# Nanobody substitutions against molybdopterin adenylyltransferase

The target is bacterial molybdopterin adenylyltransferase: MCGCNHRTPRDQRCSGVSKGPDVEKKYGGSIRIGILTVSDRASRGEYADEGGPAVHDYLREVLCVSWDPEIQIVSDEVECVATAIKDMSSHGCCLIITTGGTGPAPRDVTPEATERVCSKMLPGFGELMRQVSLQYVPTAILSRQTAGVCGGALVVNLPGRPKSICECLDAVFPAIPYCIDLIHTGNTTPPYLETDPIRMKSFRPKGK

The starting nanobody, numbered sequentially rather than by an antibody scheme: EVQLVESGGGLVQAGGSLRLSCVASGIDVRYATLAWYRQPPGNERDWVATIDPYETDYADSVKGRFTVSRDNAKNTLYLQMNSLEPEDTATYYCWDGFWNIWGQGTLVTVSS

Modelled complex:
Amino acid sequence: MCGCNHRTPRDQRCSGVSKGPDVEKKYGGSIRIGILTVSDRASRGEYADEGGPAVHDYLREVLCVSWDPEIQIVSDEVECVATAIKDMSSHGCCLIITTGGTGPAPRDVTPEATERVCSKMLPGFGELMRQVSLQYVPTAILSRQTAGVCGGALVVNLPGRPKSICECLDAVFPAIPYCIDLIHTGNTTPPYLETDPIRMKSFRPKGK
Amino acid sequence: EVQLVESGGGLVQAGGSLRLSCVASGIDVRYATLAWYRQPPGNERDWVATIDPYETDYADSVKGRFTVSRDNAKNTLYLQMNSLEPEDTATYYCWDGFWNIWGQGTLVTVSS
């Protein structure tokens, strides 16, 4: 389907990229990625989470580097979402992907929480994701998803539906590794995030 | 692979206490949303309690008598059950809300 259903050996797929030791010398840190589900019902244990696992399965499918998830489920409270994002950033996550809480309903607060904790907003992520989603359903105009920088982490808001998650990530993921490079400009041991080129080609300007 | 293994069930007299353990692997209990459920003989599973990094919540029927806690070093979730009643007789399950994974359960029997 969107490639979310199969486990594959992860670390060895990057060998097909053929940059070899030079890539490894450039980066020294382990990759930590936050997956934050925003859902009142899931946070109370009423239903199994569907959005978070879809994000996890996507990352397993497209990443060719070793990485560790930090997984949390929080209620649709602005303080809970904001605190979780800041915690994940302070724990060393270089990428934090949220799912849920991006619509116009009274309890949808994920964009507001993101704006509260980010030093820079990256509205182009939301713009592209909405443009792609509008090809499938006209109500995508109602989505308020965005992205931003919180400490050393890129924060990206996604909708809650698994199919929408894969569609949105397919649109923006090519830019994500380079965005993380830029966030860590000057870091002597920056995280190195890379995609399996068979699954997803990410873009870095030449010379990098 | 995520696994949850419950233990600590047994026979106890009414008014007694028992502590259940749920050892987790493949998840970090520090950050996980975990729950206890119970299934009385011949009945459906009932929610007992949920714990996440910030809060715990309890079903009304166990509030004040049951306490959920965790030991992050042992990656283990606990359910302390006090003032047990015959109606607490059930198989108790640990559940992870993200992966939708259940343990195999541990039986608690409360005799009158």

All structures and binding outcomes here are computed predictions, and none comes from an assay.

## G to P at position 97, N to D at position 100

The predicted outcome for this pair, compared with the starting design, is a wash. In CDR3, P97 keeps glycine's backbone hydrogen bond to target D49 and reaches target I73, while D100 rests against target A48 as asparagine does. Binder F98 loses target I35, and binder W47 gains a hydrogen bond to the target's R44 backbone. Neither substitution is kept.

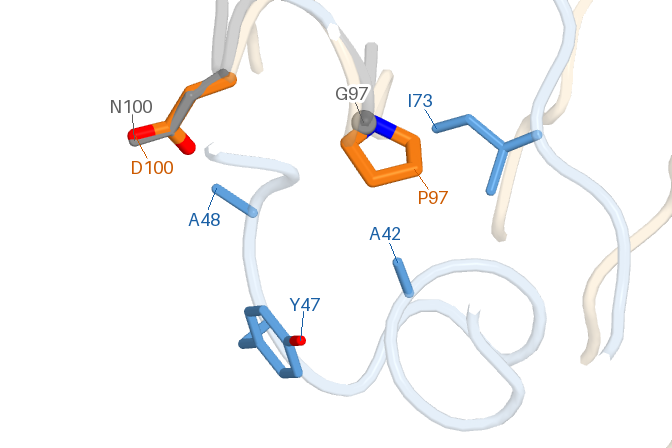
G to P at position 97 and N to D at position 100 near target A48 and I73, with old side chains gray, new ones orange and target residues blue. The close-ups each come from a single predicted structure, whose polar contacts are dashed; some don't hold up in repeat predictions, and the text doesn't count them.

## G to V at position 97

One would expect this variant to bind far more tightly than the starting design. The backbone hydrogen bond to target D49 survives, and valine adds contacts with target A42, A48 and I73. Its compact, branched side chain probably fills a hydrophobic space that glycine leaves empty. This becomes the best design so far.

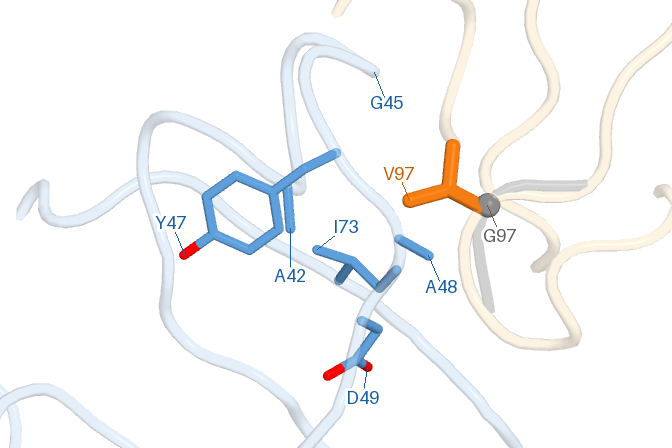
G to V at position 97, with target A42, A48, D49 and I73.

## Y to W at position 31, F to M at position 98

Carrying these substitutions, the binder is predicted to interact far more weakly than the best design so far, and it has no reliable placement on the target. Beforehand, Y31 in CDR1 lies against target E70 and H91, and F98 in CDR3 covers target G52, P53, H56 and I71. A bulkier ring at 31 or a missing one at 98 could be responsible. Both are dropped.

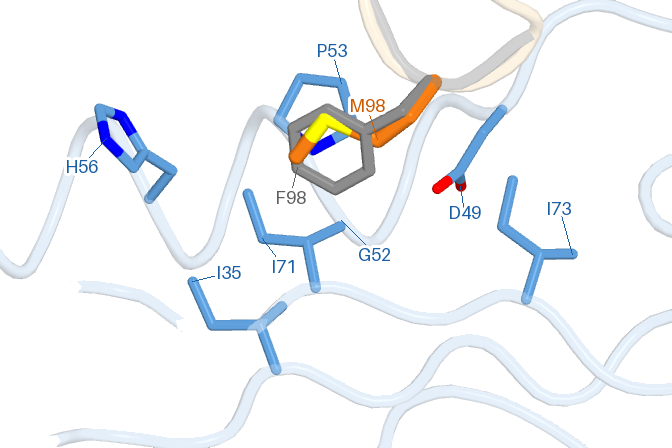
F to M at position 98, with target G52, P53, H56 and I71.

## T to Q at position 50, V to N at position 97

For this variant, modelled association is strongly disfavored relative to the best design so far, and the bound arrangement is uncertain. The original T50 in CDR2 touches target R44 and hydrogen-bonds to its backbone, which a longer glutamine may not manage. Asparagine at 97 would put a polar amide where valine meets hydrophobic side chains. Either could hurt, and neither stays.

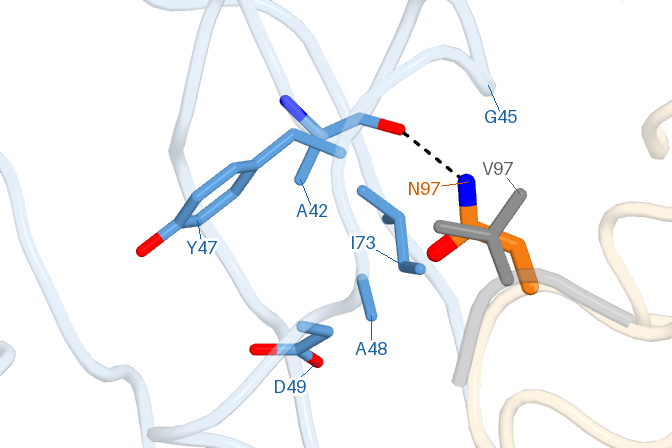
V to N at position 97, with target A42, A48, D49 and I73.

## D to Q at position 52, E to T at position 55

These CDR2 substitutions make for an essentially unchanged binder in the prediction. D52 only grazes target S43 and I73, whereas Q52 sits against S43 and hydrogen-bonds to the I73 backbone. T55 gives up glutamate's faint contact with target S75 and C80. Binder Y54 also loses its hold on target Q72, V74 and A84, so gains and losses may cancel. The best design so far stands.

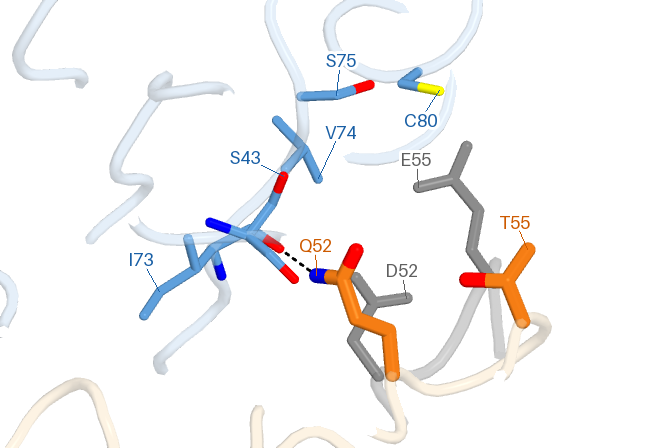
D to Q at position 52 and E to T at position 55, with target S43, I73, S75 and C80.

## Y to H at position 31, T to R at position 50

Against the best design so far, this variant comes out much worse in predicted binding, with no trustworthy bound structure. Histidine offers less ring surface than Y31 presents to target E70 and H91. Arginine at 50 would replace a small hydrogen-bonding residue with a long cation beside target R44, where crowding and repulsion are both plausible. The pair is discarded.

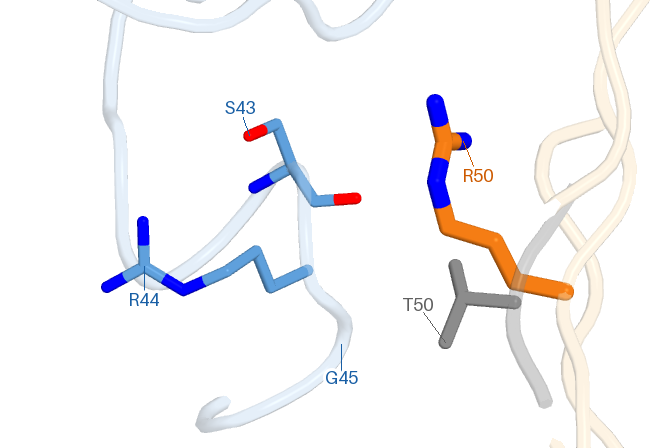
T to R at position 50, with target S43, R44 and G45.

## Y to R at position 54

The computed result is a draw with the best design so far. Y54 in CDR2 hydrogen-bonds to target Q72 and D87 and leans on V74, T83 and A84. Arginine retains Q72, V74 and A84, its long stem apparently standing in for the ring. The D87 bond thus seems dispensable, but the substitution is not adopted here.

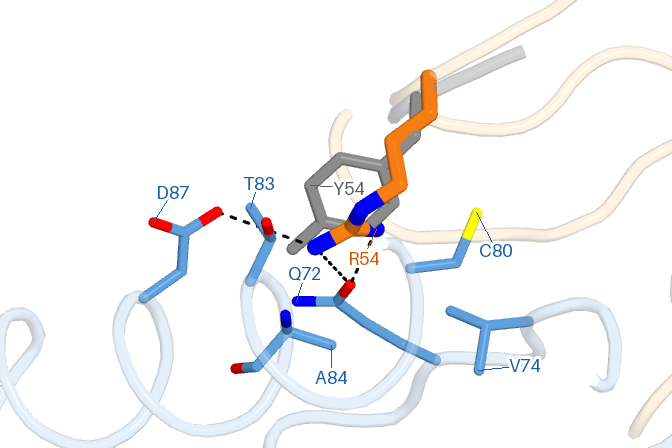
Y to R at position 54, with target Q72, V74, T83, A84 and D87.

## T to Q at position 50, Y to M at position 54

This variant is expected to bind far more weakly than the best design so far, and the model cannot place it with confidence. Methionine lacks the hydroxyl that Y54 offers target Q72 and D87, and glutamine again replaces T50 beside target R44. Suspicion grows around position 50, though it is not changed alone. Both are set aside.

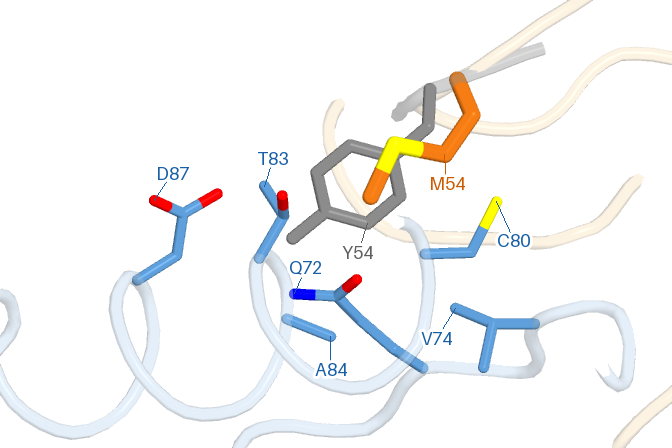
Y to M at position 54, with target Q72, V74, T83 and D87.

## D to N at position 52, Y to R at position 54, D to Y at position 57

With these CDR2 substitutions, the predicted interaction is stronger than that of the best design so far. N52 turns a glancing contact into a hydrogen bond with the target's S43 backbone. Y57 lies against target R44, which aspartate only brushes, and aromatic rings pair well with arginine. R54 trades tyrosine's hydrogen bonds for faint contacts, and binder T33 picks up target S43.

Since R54 alone is neutral, positions 52 and 57 are the likelier contributors. All three substitutions are carried forward.

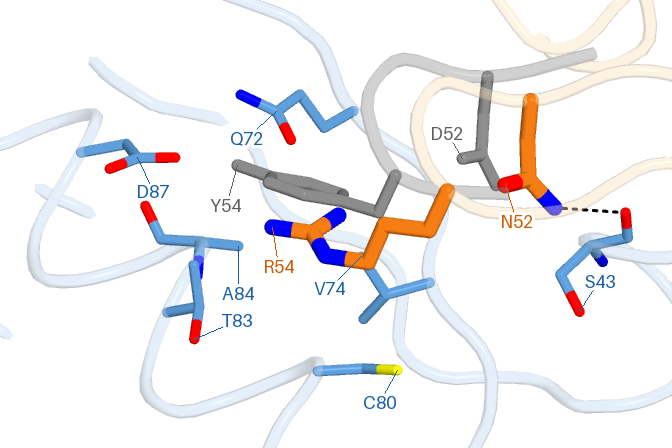
Y to R at position 54 and D to N at position 52, with target S43, Q72, T83 and D87.

## T to N at position 33, R to K at position 54, W to N at position 99

Association is predicted to be heavily disfavored relative to the best design so far, and no dependable complex emerges. T33 in CDR1 had met target S43 and I73, W99 in CDR3 had covered target H56 and I71, and R54 was only loosely engaged. Losing tryptophan's broad surface is a plausible cause, but the effects cannot be separated. None is kept.

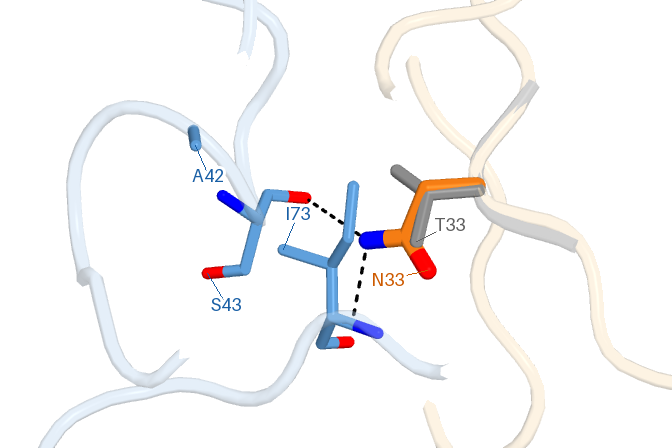
T to N at position 33, with target A42, S43 and I73.

## T to M at position 50, R to S at position 54

This pair makes for a much worse binder in the model. M50 touches target S43 and R44 but loses G45 and threonine's hydrogen bond to the R44 backbone. S54 makes no lasting contact with the target. As with the other replacements of T50, the missing hydroxyl may matter, though position 54 could share the blame. Both are rejected.

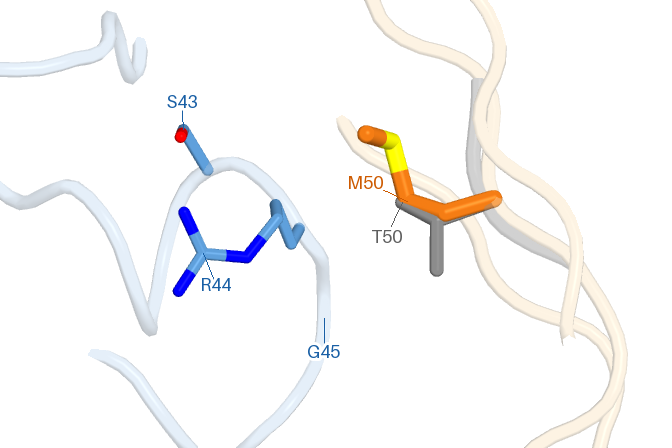
T to M at position 50, with target S43, R44 and G45.

## Y to F at position 57, F to D at position 98

Predicted binding is worse than for the best design so far. F57 keeps tyrosine's contact with target R44. D98, however, abandons phenylalanine's contacts with target I35, G52, P53 and I71 and settles by I73 and the negatively charged D49. Lost hydrophobic burial and like-charge repulsion probably explain the decline, and the pair is dropped.

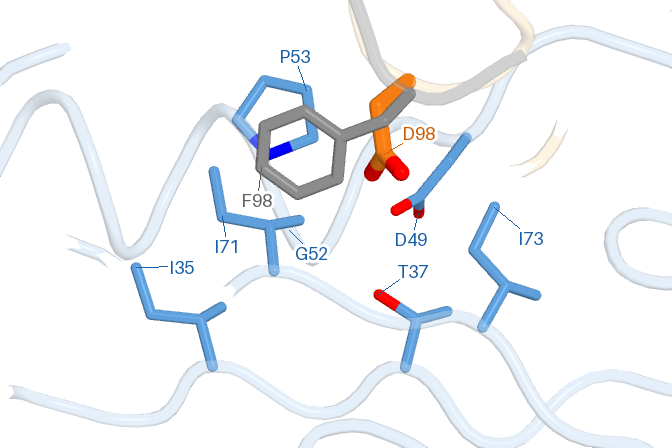
F to D at position 98, with target I35, D49, P53, I71 and I73.

## V to L at position 97

Compared with the best design so far, leucine brings a large predicted loss. It keeps target A42 and the D49 backbone bond, but exchanges A48 and I73 for G45. Binder W95 loses target G45, and binder T33 loses target S43. The longer side chain seems to sit differently and unsettle its neighbors in this design, so valine stays.

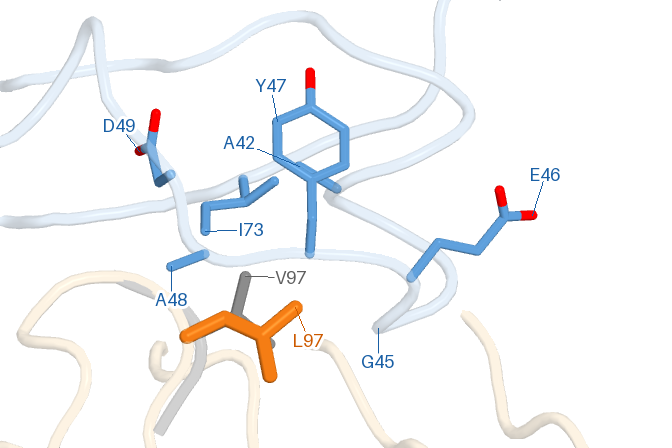
V to L at position 97, with target A42, G45, A48, D49 and I73.

## L to V at position 34, P to A at position 53

One would expect this variant to bind more tightly than the best design so far. Position 34 in CDR1 has no stable target contact with either residue. In CDR2, A53 settles against target Q72, which proline only skims, and binder Y31 gains contact with target E70. A subtle adjustment of the loops is possible, but the contacts explain little. Both substitutions are carried forward.

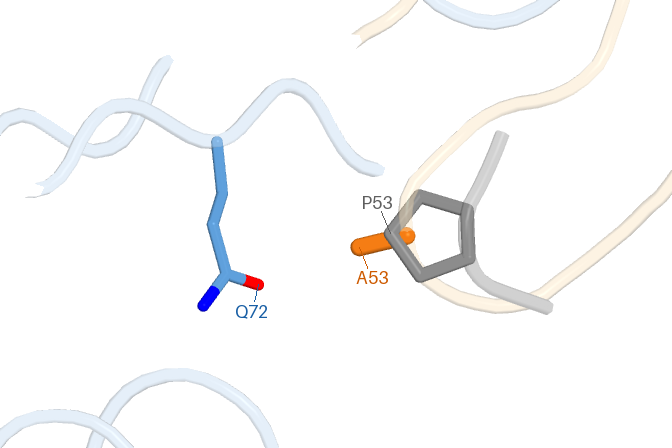
P to A at position 53, with target Q72.

## V to L at position 97, with V34 and A53 present

Carrying leucine, the binder now forms a predicted interaction that roughly matches the best design so far. L97 holds the backbone bond to target D49 but swaps A42, A48 and I73 for G45 and Y47, and binder W95 again loses G45. The contacts do not show why a similar shift costs so much less here. Leucine's effect appears to depend on the surrounding design, and valine remains.

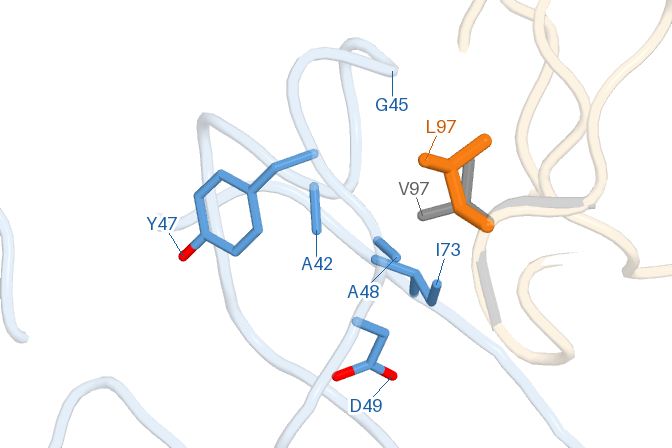
V to L at position 97, with target A42, G45, Y47, A48 and I73.

## F to V at position 98, W to F at position 99

For this CDR3 pair, computed association is disfavored relative to the best design so far. V98 keeps target P53 and I71 and adds I73, but loses G52 and H56. F99 keeps I71 but also loses H56. The smaller side chains seem to leave the target's helix less covered, so being hydrophobic may not be enough. Neither is retained.

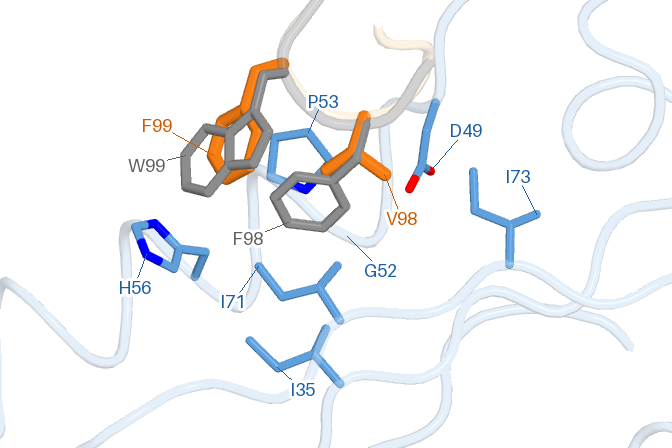
F to V at position 98 and W to F at position 99, with target G52, P53, H56 and I71.

## V to I at position 34, A to P at position 53, R to F at position 54

This combination leaves predicted binding about unchanged. I34 stays off the target, and P53 touches target Q72 as alanine does. F54 adds target V74 and A84 to arginine's C80 and T83. Binder T33, W47 and E55 gain hydrogen bonds, while binder Y31 loses target E70. The extra contacts bring no net benefit, and the best design so far stands.

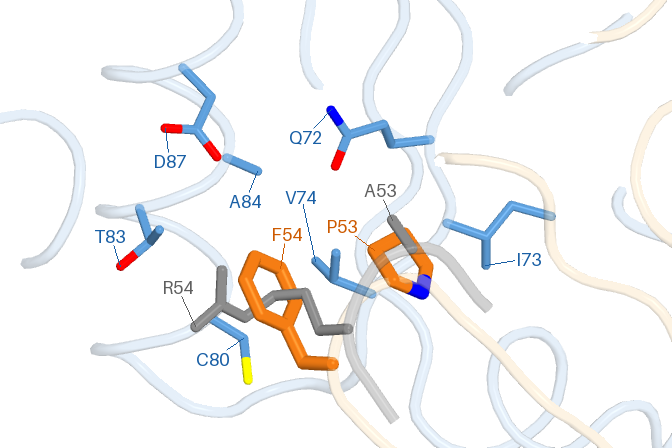
R to F at position 54 and A to P at position 53, with target Q72, V74, C80, T83 and A84.

## Y to R at position 31

Modelled binding is equivalent to that of the best design so far. Like tyrosine, R31 contacts target E70 and Q72 and hydrogen-bonds to H91. It adds a salt bridge with E70 but also comes close to the positive target R32, which may offset the attraction. Tyrosine is kept.

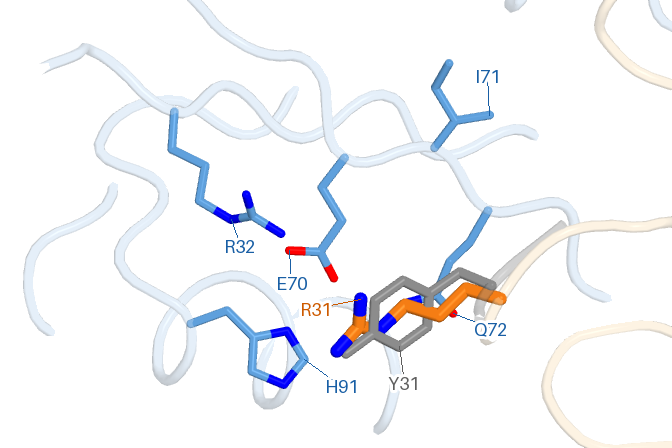
Y to R at position 31, with target R32, E70, Q72 and H91.

## What the predictions favor against this target

The best design overall carries V34, N52, A53, R54, Y57 and V97. It is predicted to bind far better than the start, with a confidently modelled interface.

Its sequence is: EVQLVESGGGLVQAGGSLRLSCVASGIDVRYATVAWYRQPPGNERDWVATINARETYYADSVKGRFTVSRDNAKNTLYLQMNSLEPEDTATYYCWDVFWNIWGQGTLVTVSS

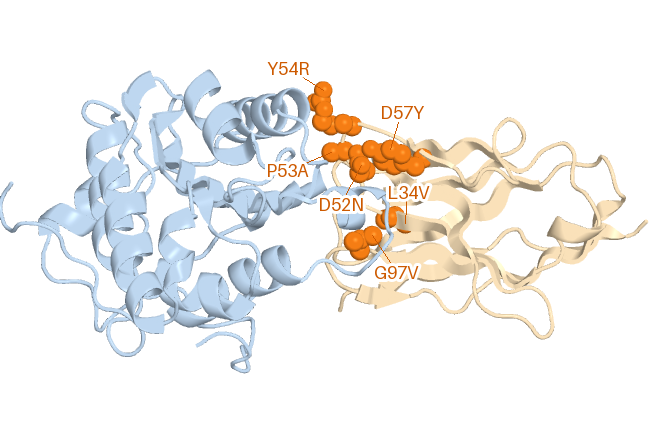
The final complex, with the target pale blue, the binder pale orange and side chains that differ from the start as orange spheres.

In CDR3, the predictions favor valine at 97, fitted among target A42, A48 and I73 with its backbone bonded to D49. This is the only gain traced to a single substitution. They also favor large aromatics at binder 98 and 99, over target P53, H56 and I71. Binder W95 and Y37 contact the target's loop around G45, though neither is varied.

In CDR2, the favored arrangement has small, hydroxyl-bearing T50 and aromatic Y57 at target R44, with the amide of N52 bonded to the target's S43 backbone. V34 and A53 are supported only as a pair. Binder position 54 accommodates tyrosine, arginine or phenylalanine, and position 31 accommodates tyrosine or arginine.

The predictions argue against replacing T50 with longer residues, shrinking the aromatics at 98 and 99, or placing an acid near target D49, although each warning comes from combined substitutions. Leucine at 97 is at best neutral and can be very costly.